Changing a nanobody against ribosomal protein bS6

The target is bS6, a protein of the small ribosomal subunit, here from Actinomycetota. The site spans a beta sheet, its neighboring loops and a helix near the C-terminus.

Target: MKRPYEVVLIIDSALDEETIKSTLDKTTDLVKAQGGLVGRVEKWGRKRFAYELKNRLEGYYAIVELDAEPEVVAELDRVLSITDEVLRHKIIRTPEPSSKQKAAAKSVSESVA

Starting nanobody: QVQLVESGGGSVQAGGSLRLSCAASGKIFLFYATGWFRQAPGKEREGVAALRSGGGSTYYADSVKGRFTVSLDNAKNTVYLQMNSLKPEDTALYYCAARILILDEDGELVLERYWGQGTQVTVSA

Predicted starting complex, target first:
């Protein structure tokens, strides 16, 4: 059963633009190759950290929406953990849209919960 | 240690405006999702507005749509709720809530949920 997720990616911003793009593309390509669906890719660009991270004070932030089976998400998590270009990542399960979930008050609660 | 602190509440006449602020103190990595909730006396807490994933997804309760605007200033770690055309039925205790990415003691990203203490908004006819 496919479920909605968002992946927060923090890519080493000291890398050139082609490498950052390639790293992001490899992420989305892996999801597709494993049978998942890739939605919106939000590219936030370079942002400063509140913490020093691997001797960096900033990173390239992106958020990838996807719809995938849990096994695909587990493989993505594993691969990102060993990808040197990715300083940090976090995979977050998001609420599934529905007519009841799109009701305004309920949607607000689910977005923060 | 992260804390959310609301401010900007108060009393206003119907038709007026207020801007609520919710500042995160402490070191945070990213505001992943944030929202405003309200609770009037004798009623259940209800969601008012939310913002998720870098501001690309916003949600509003039908009762406030078109009048309220939620926004996030990542540089200041502050969430705002601009409330225009206020009505007496908007009177409530307003809470900020957020899902925030922080680093744990092992240096791993964790997503934690935080609530503010609330700020009172009173709208008189």
């Amino acid at each position: 059963m496919k479920r909605p997720y968002e992946v927060v990616l923090i890519i080493d911003s000291a890398l050139d633009e082609e490498t950052i793009k390639s790293t992001l593309d490899k992420t989305t390509d892996l999801v597709k190759a494993q049978g998942g669906l890739v939605g919106r890719v939000e590219k936030w660009g370079r942002k400063r950290f509140a913490y020093e991270l691997k001797n960096r004070l900033e990173g390239y932030y992106a958020i990838v929406e996807l719809d995938a089976e849990p096994e695909v998400v587990a493989e993505l998590d594993r691969v990102l953990s060993i990808t040197d270009e990715v300083l940090r990542h976090k995979i977050i399960r998001t609420p599934e849209p529905s007519s009841k979930q799109k009701a305004a008050a309920k949607s607000v609660s689910e977005s923060v919960a | 240690q992260v804390q959310l602190v609301e401010s900007g509440g108060g009393s206003v006449q119907a038709g007026g405006s207020l801007r609520l602020s919710c500042a995160a103190s402490g070191k945070i990595f990213l505001f992943y999702a944030t929202g405003w909730f309200r609770q009037a006396p004798g009623k259940e807490r209800e969601g008012v507005a939310a913002l998720r994933s870098g501001g690309g997804s916003t949600y509003y309760a039908d009762s406030v749509k078109g009048r309220f605007t939620v926004s996030l200033d990542n540089a200041k770690n502050t969430v705002y709720l601009q409330m225009n055309s206020l009505k007496p039925e908007d009177t409530a205790l307003y809470y900020c809530a957020a899902r925030i990415l922080i680093l744990d003691e092992d240096g791993e990203l964790v997503l934690e949920r935080y609530w503010g203490q609330g700020t009172q908004v009173t709208v008189s006819a």

All structures here, and every gain, loss or tie, are computed rather than measured. Each mutant is built from and compared with the best design so far, called the reference. Changed residues belong to the nanobody, numbered sequentially, and the residues they touch belong to the target.

Problem: Tyr32 in CDR1 and Ser53 in CDR2 hydrogen-bond to Glu6, while Leu111 in CDR3 rests on Ile92. What do Tyr32Phe, Ser53Val and Leu111Tyr do?

Solution: The mutant underperforms badly in silico, with no reliable pose. It removes two hydroxyls and adds bulk, but the causes cannot be separated.

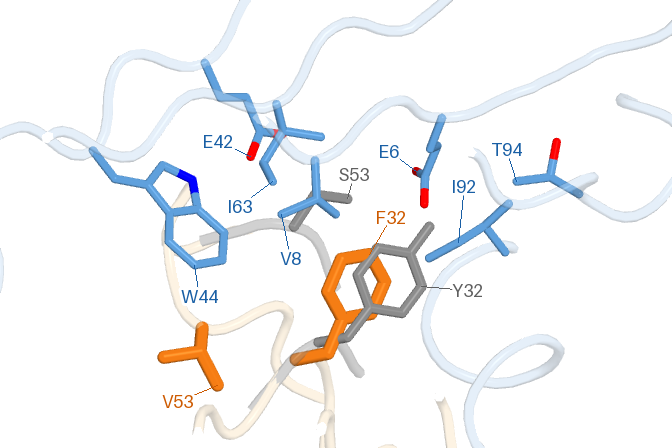
Tyr32Phe and Ser53Val near Glu6, Ile63 and Ile92, with old side chains gray, new ones orange and target residues blue. The close-ups each come from a single predicted structure, whose polar contacts are dashed; some don't hold up in repeat predictions, and the text doesn't count them.

Problem: Leu30 packs against Trp44 and Tyr61, Ser53 bonds to Glu6, and Gly54 grazes Glu42, Trp44 and Ile63. How do Leu30Tyr, Ser53Thr and Gly54Tyr fare?

Solution: The modelled interaction gets weaker. Tyr54 reaches Arg40 and Glu65, but position 30 leaves Tyr61, position 53 loses Glu6, and the nanobody's Lys27 loses its backbone bond to Tyr51. These losses may outweigh the gains.

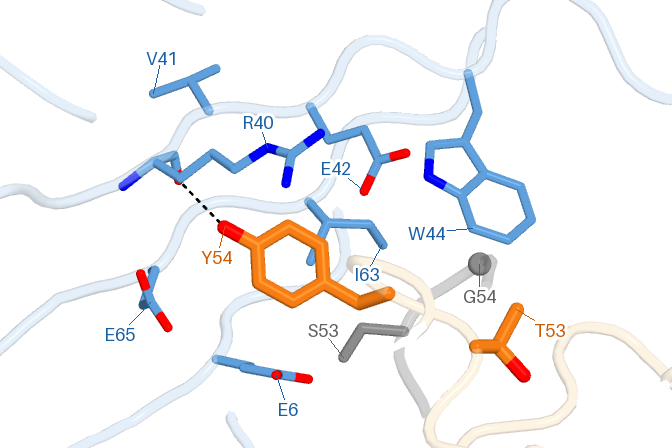
Gly54Tyr and Ser53Thr near Glu6, Arg40, Glu42 and Trp44.

Problem: Leu30 lies on Trp44 and Tyr61, Gly35 skims Val112, and Leu109 touches Arg88. What about Leu30Glu, Gly35Gln and Leu109Tyr?

Solution: The predicted effect is strongly negative, and no dependable pose emerges. Placing a charge against aromatic rings is one plausible cost.

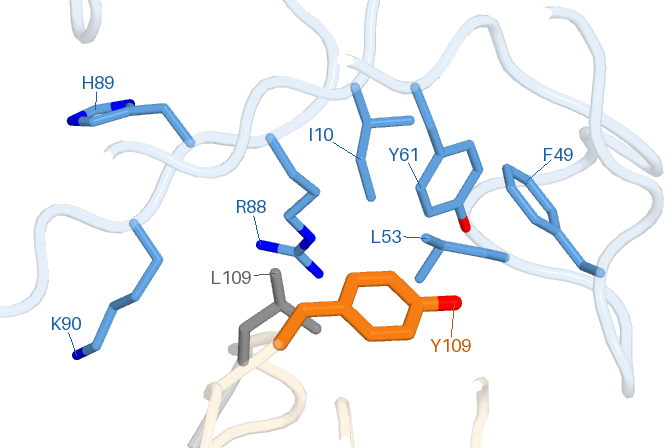
Leu109Tyr near Ile10, Arg88 and Lys90.

Problem: Ile28 brushes Ala50, Ala97 brushes Val112, and Leu111 contacts Ile92. What follows from Ile28Leu, Ala97Tyr and Leu111Tyr?

Solution: This mutant comes out far behind in the prediction, without a trustworthy pose. Leu111Tyr has now appeared in two large losses, though never alone.

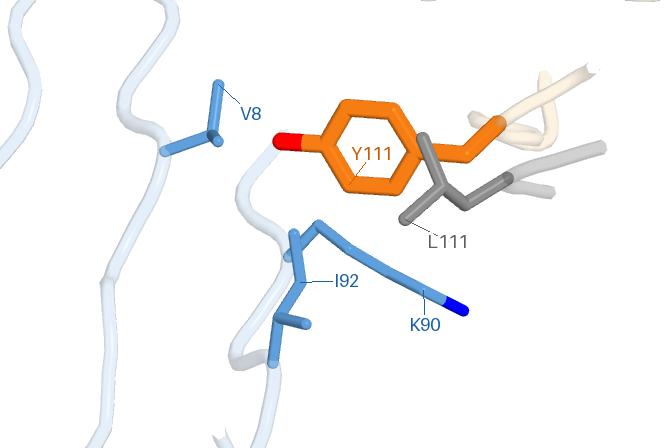
Leu111Tyr beside Val8, Lys90 and Ile92.

Problem: Phe29 in CDR1 sits among Ile10, Phe49, Tyr51, Leu53 and Tyr61. What does Phe29Leu do?

Solution: The prediction is essentially unchanged. Leucine keeps Phe49 and Tyr51, and its backbone hydrogen-bonds to Tyr61, so this hydrophobic patch apparently does not require a ring.

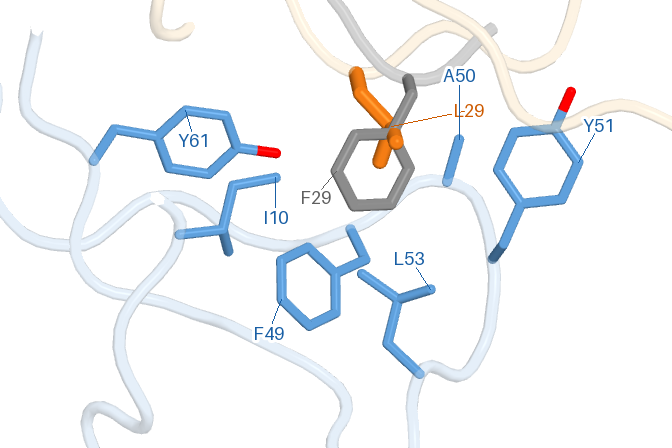
Phe29Leu among Phe49, Tyr51 and Tyr61.

Problem: Tyr32 touches Glu6 and Ile92, Gly54 lies near Trp44, and Leu109 meets Arg88. How do Tyr32Met, Gly54Ile and Leu109Glu compare?

Solution: The modelled interaction gets much weaker. With no credible pose, contacts cannot say which change is responsible.

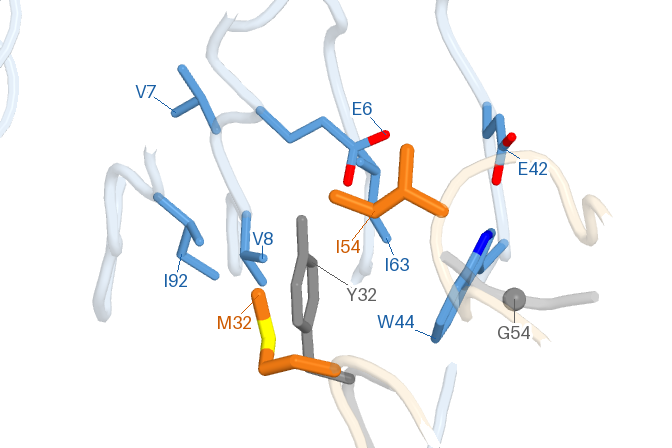
Gly54Ile and Tyr32Met, overlaid on the reference pose, near Glu6, Trp44 and Ile63.

Problem: Phe29 fills its hydrophobic patch, Leu30 contacts Trp44 and Tyr61, and Gly54 hardly reaches Glu42. What happens with Phe29Leu, Leu30Met and Gly54His?

Solution: The mutant ties in silico. Methionine keeps both aromatic partners, and His54 hydrogen-bonds to Glu42. The lost bond from the nanobody's Lys27 to Tyr51 may offset that gain.

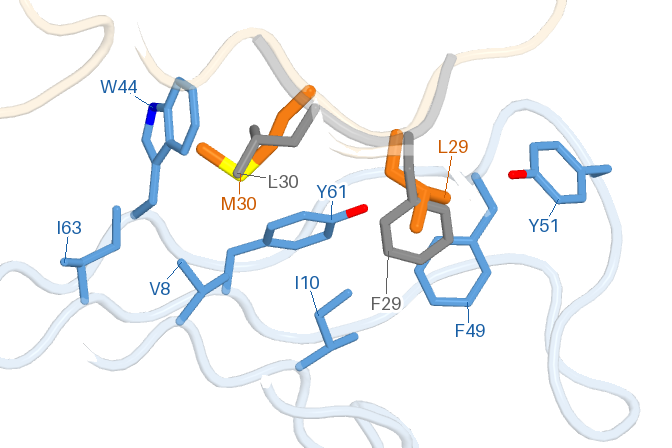
Phe29Leu and Leu30Met near Trp44, Phe49, Tyr51 and Tyr61.

Problem: Phe29 and Gly54 sit as before, and Tyr32 bonds to Glu6 and leans on Ile92. What do Phe29Leu, Tyr32Val and Gly54His produce?

Solution: This mutant outperforms in silico and becomes the reference. The pose shifts: Leu29 packs against Phe49 and Tyr61, Val32 against Ile63, and His54 against Glu42 and Trp44 while bonding to the Lys43 backbone. The nanobody's Arg52 switches its salt bridge from Glu6 to Glu42, despite nearing the like-charged Arg40. The smaller valine may permit this reseating, although it is never tested alone.

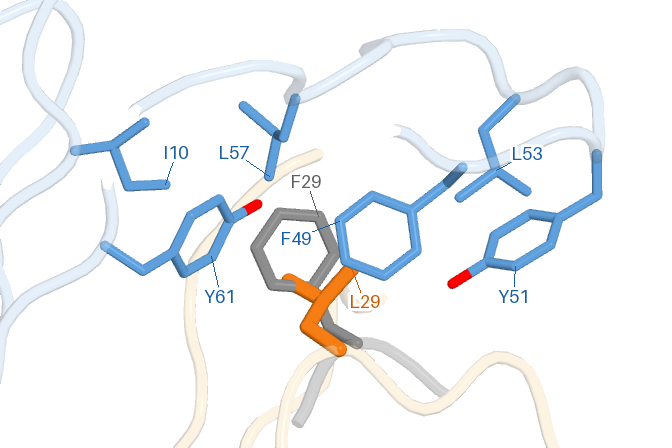
Phe29Leu near Phe49, Leu57 and Tyr61.

Problem: Ile28 in CDR1 makes only glancing contact with Phe49 and Tyr51. What is the effect of Ile28Val?

Solution: The predicted effect is sharply negative. Valine has no stable contact, and the nanobody's Arg52 pairs with Glu6 again while its Leu30 leaves Ile63. Perhaps isoleucine's extra carbon helps position the loop.

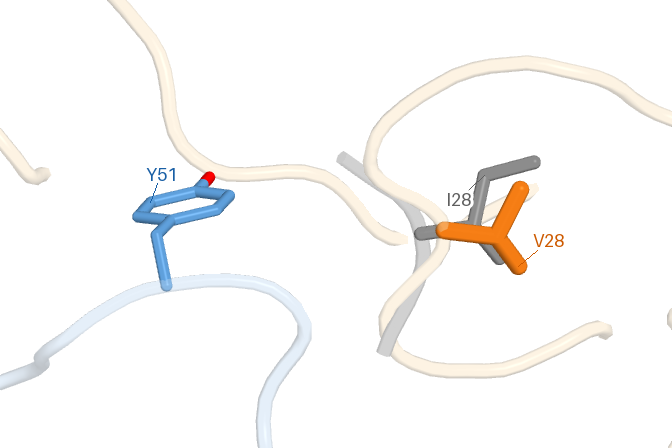
Ile28Val beside Tyr51.

Problem: Leu30 contacts Trp44, Tyr61 and Ile63, Phe31 skims Trp44, and Tyr59 rests on Ser111. How do Leu30Ser, Phe31Lys and Tyr59Phe fare?

Solution: The mutant falls far behind in the prediction and finds no reliable pose. Making two hydrophobic CDR1 residues polar is a plausible cause.

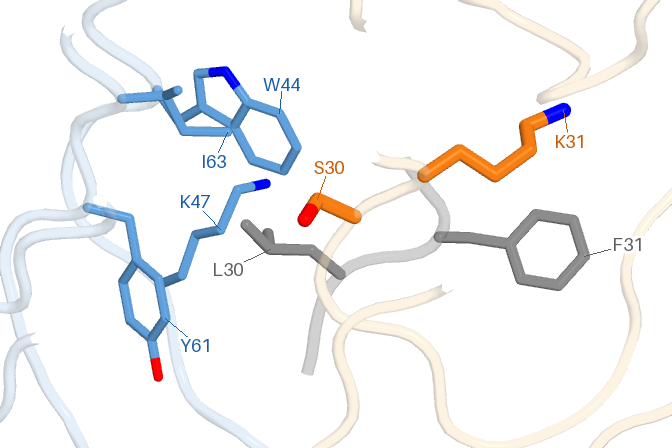
Leu30Ser and Phe31Lys near Trp44, Tyr61 and Ile63.

Problem: Phe31 only brushes Trp44. What does Phe31Leu do alone?

Solution: The modelled interaction gets stronger, making this the new reference. Leucine touches Trp44 just as lightly, so contacts do not explain the gain.

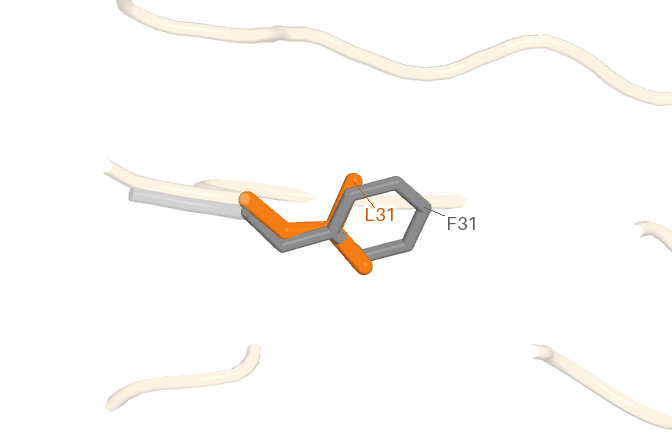
Phe31Leu, with no target residue close enough to draw.

Problem: Leu31 likewise sits at the edge of Trp44. What about Leu31Arg?

Solution: It underperforms heavily in silico. Arginine finds no lasting partner, and the pose moves, pulling the nanobody's Leu30 off Tyr61 and its Val32 off Ile63. Together with the lysine mutant, this suggests that positive charge here unsettles the loop.

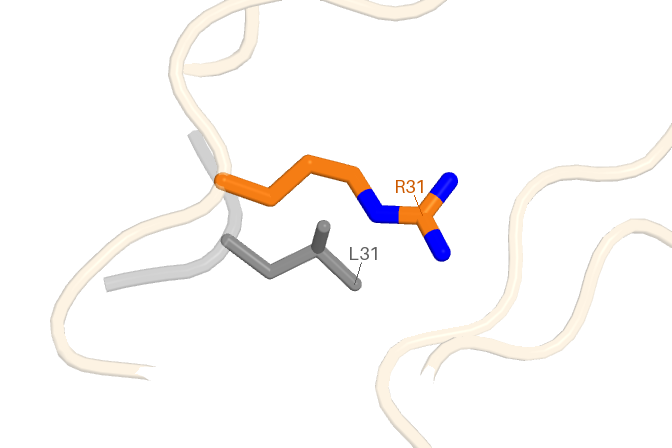
Leu31Arg, with no target residue in drawing range.

Problem: Leu30 touches Trp44, Tyr61 and Ile63, His54 bonds to the Lys43 backbone, and Ile102 has no regular partner. What follows from Leu30Phe, His54Phe and Ile102Leu?

Solution: The predicted effect is negative. Both new rings reach Lys47, but Phe30 gives up Ile63, and Phe54 cannot make histidine's hydrogen bond. Either loss could matter, while Leu102 remains unengaged.

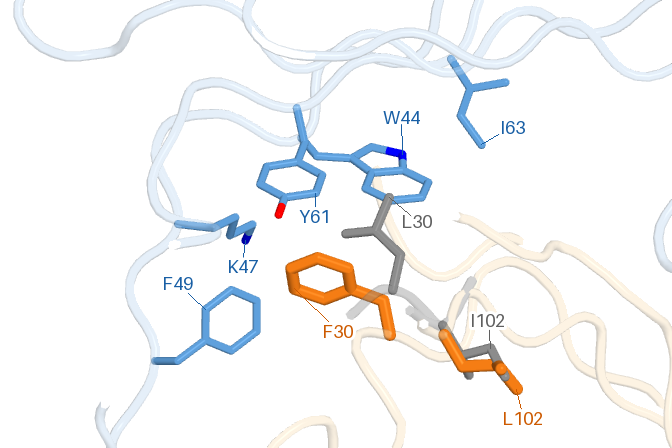
Leu30Phe and Ile102Leu, with Trp44, Lys47, Phe49 and Tyr61.

Problem: Leu29 packs against Phe49, Leu57 and Tyr61. How does Leu29Val compare?

Solution: It comes out far behind in the prediction. Only the Tyr61 contact survives, and the pose shifts. Valine is probably too short for a patch that leucine and phenylalanine both span.

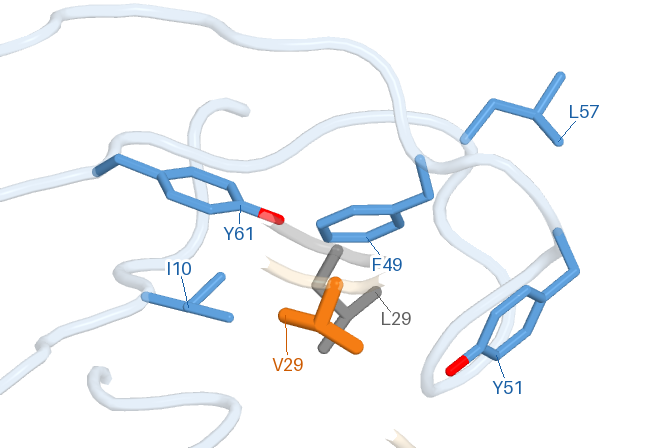
Leu29Val near Phe49, Leu57 and Tyr61.

Problem: Thr34 grazes Val112, Leu103 touches Leu57, and Leu111 touches Ile92. What do Thr34Arg, Leu103Val and Leu111Ile do?

Solution: The modelled interaction stays about level, so the reference stands. All three keep their partners, suggesting some tolerance at these positions.

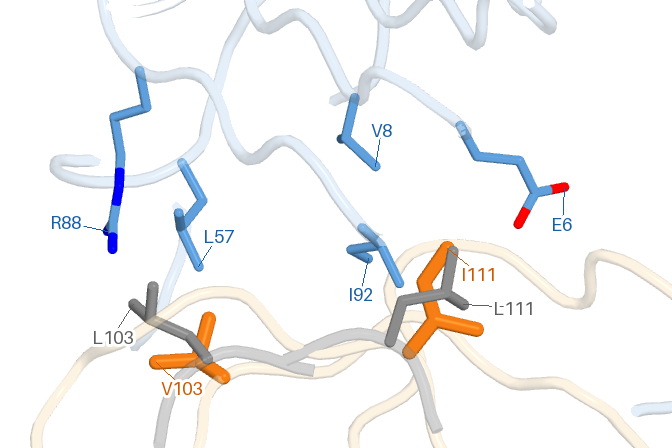
Leu111Ile and Leu103Val near Leu57, Arg88 and Ile92.

Problem: Ala33 skims Ser111 and Val112, Arg99 pairs with Glu6 and bonds to Ala113, and Gly107's backbone bonds to Arg88. What happens with Ala33Ser, Arg99Lys and Gly107Glu?

Solution: The mutant comes out ahead in the prediction and becomes the reference. Ser33 hydrogen-bonds to the Ser111 backbone, Lys99 preserves arginine's contacts, and Glu107 forms salt bridges with Arg56 and Arg88. The nanobody's Glu108 also pairs with Lys90. Matching this basic patch probably helps, though no change is isolated.

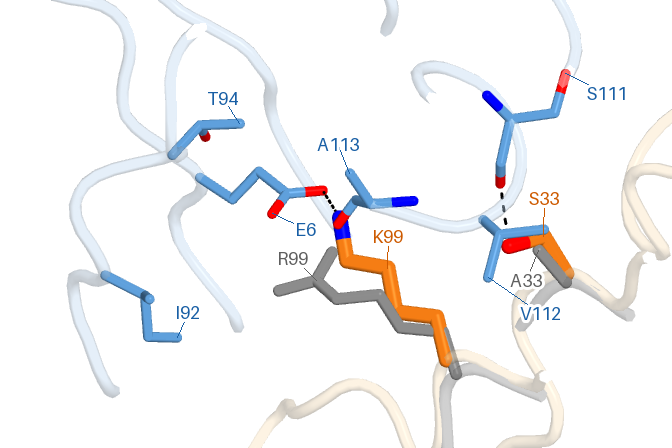
Arg99Lys and Ala33Ser near Glu6, Ser111 and Ala113.

The best design carries Phe29Leu, Phe31Leu, Tyr32Val, Ala33Ser, Gly54His, Arg99Lys and Gly107Glu. It far outperforms the start in silico, with a confidently predicted interface.

Final nanobody: QVQLVESGGGSVQAGGSLRLSCAASGKILLLVSTGWFRQAPGKEREGVAALRSHGGSTYYADSVKGRFTVSLDNAKNTVYLQMNSLKPEDTALYYCAAKILILDEDEELVLERYWGQGTQVTVSA

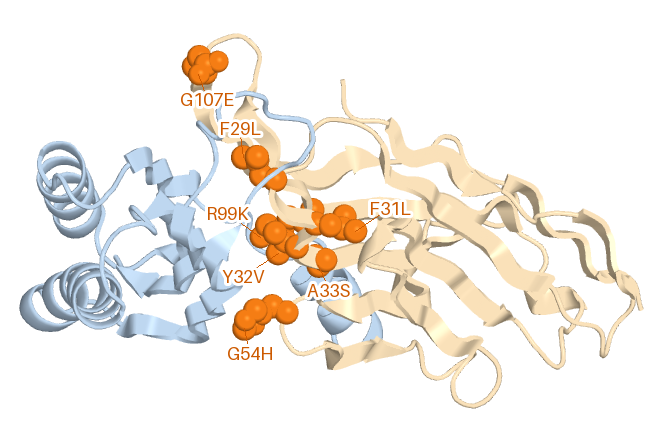
The final complex, with the target pale blue, the nanobody pale orange and changed side chains as orange spheres.

The predictions favor an aliphatic CDR1, with isoleucine at 28, leucines at 29 to 31 and valine at 32. Positions 29, 30 and 32 cover the target's Trp44, Phe49, Tyr61 and Ile63. The nanobody's Leu101, Leu103, Leu109 and Leu111 extend the hydrophobic contact toward Val8, Leu57 and Ile92, while its Phe37 meets Val108 and Val112 on the helix.

Around that core, the favored design has hydrogen-bonding side chains at 33 and 54, positive ones at 52 and 99 facing the target's Glu42, Glu65 and Glu6, and acidic ones at 107 and 108 facing Arg56, Arg88 and Lys90. The predictions argue against valine at 28 or 29 and positive charge at 31. Less certainly, because they appear only alongside other changes, they disfavor polar or aromatic residues at 30, phenylalanine, tyrosine or isoleucine at 54, and tyrosine at 111.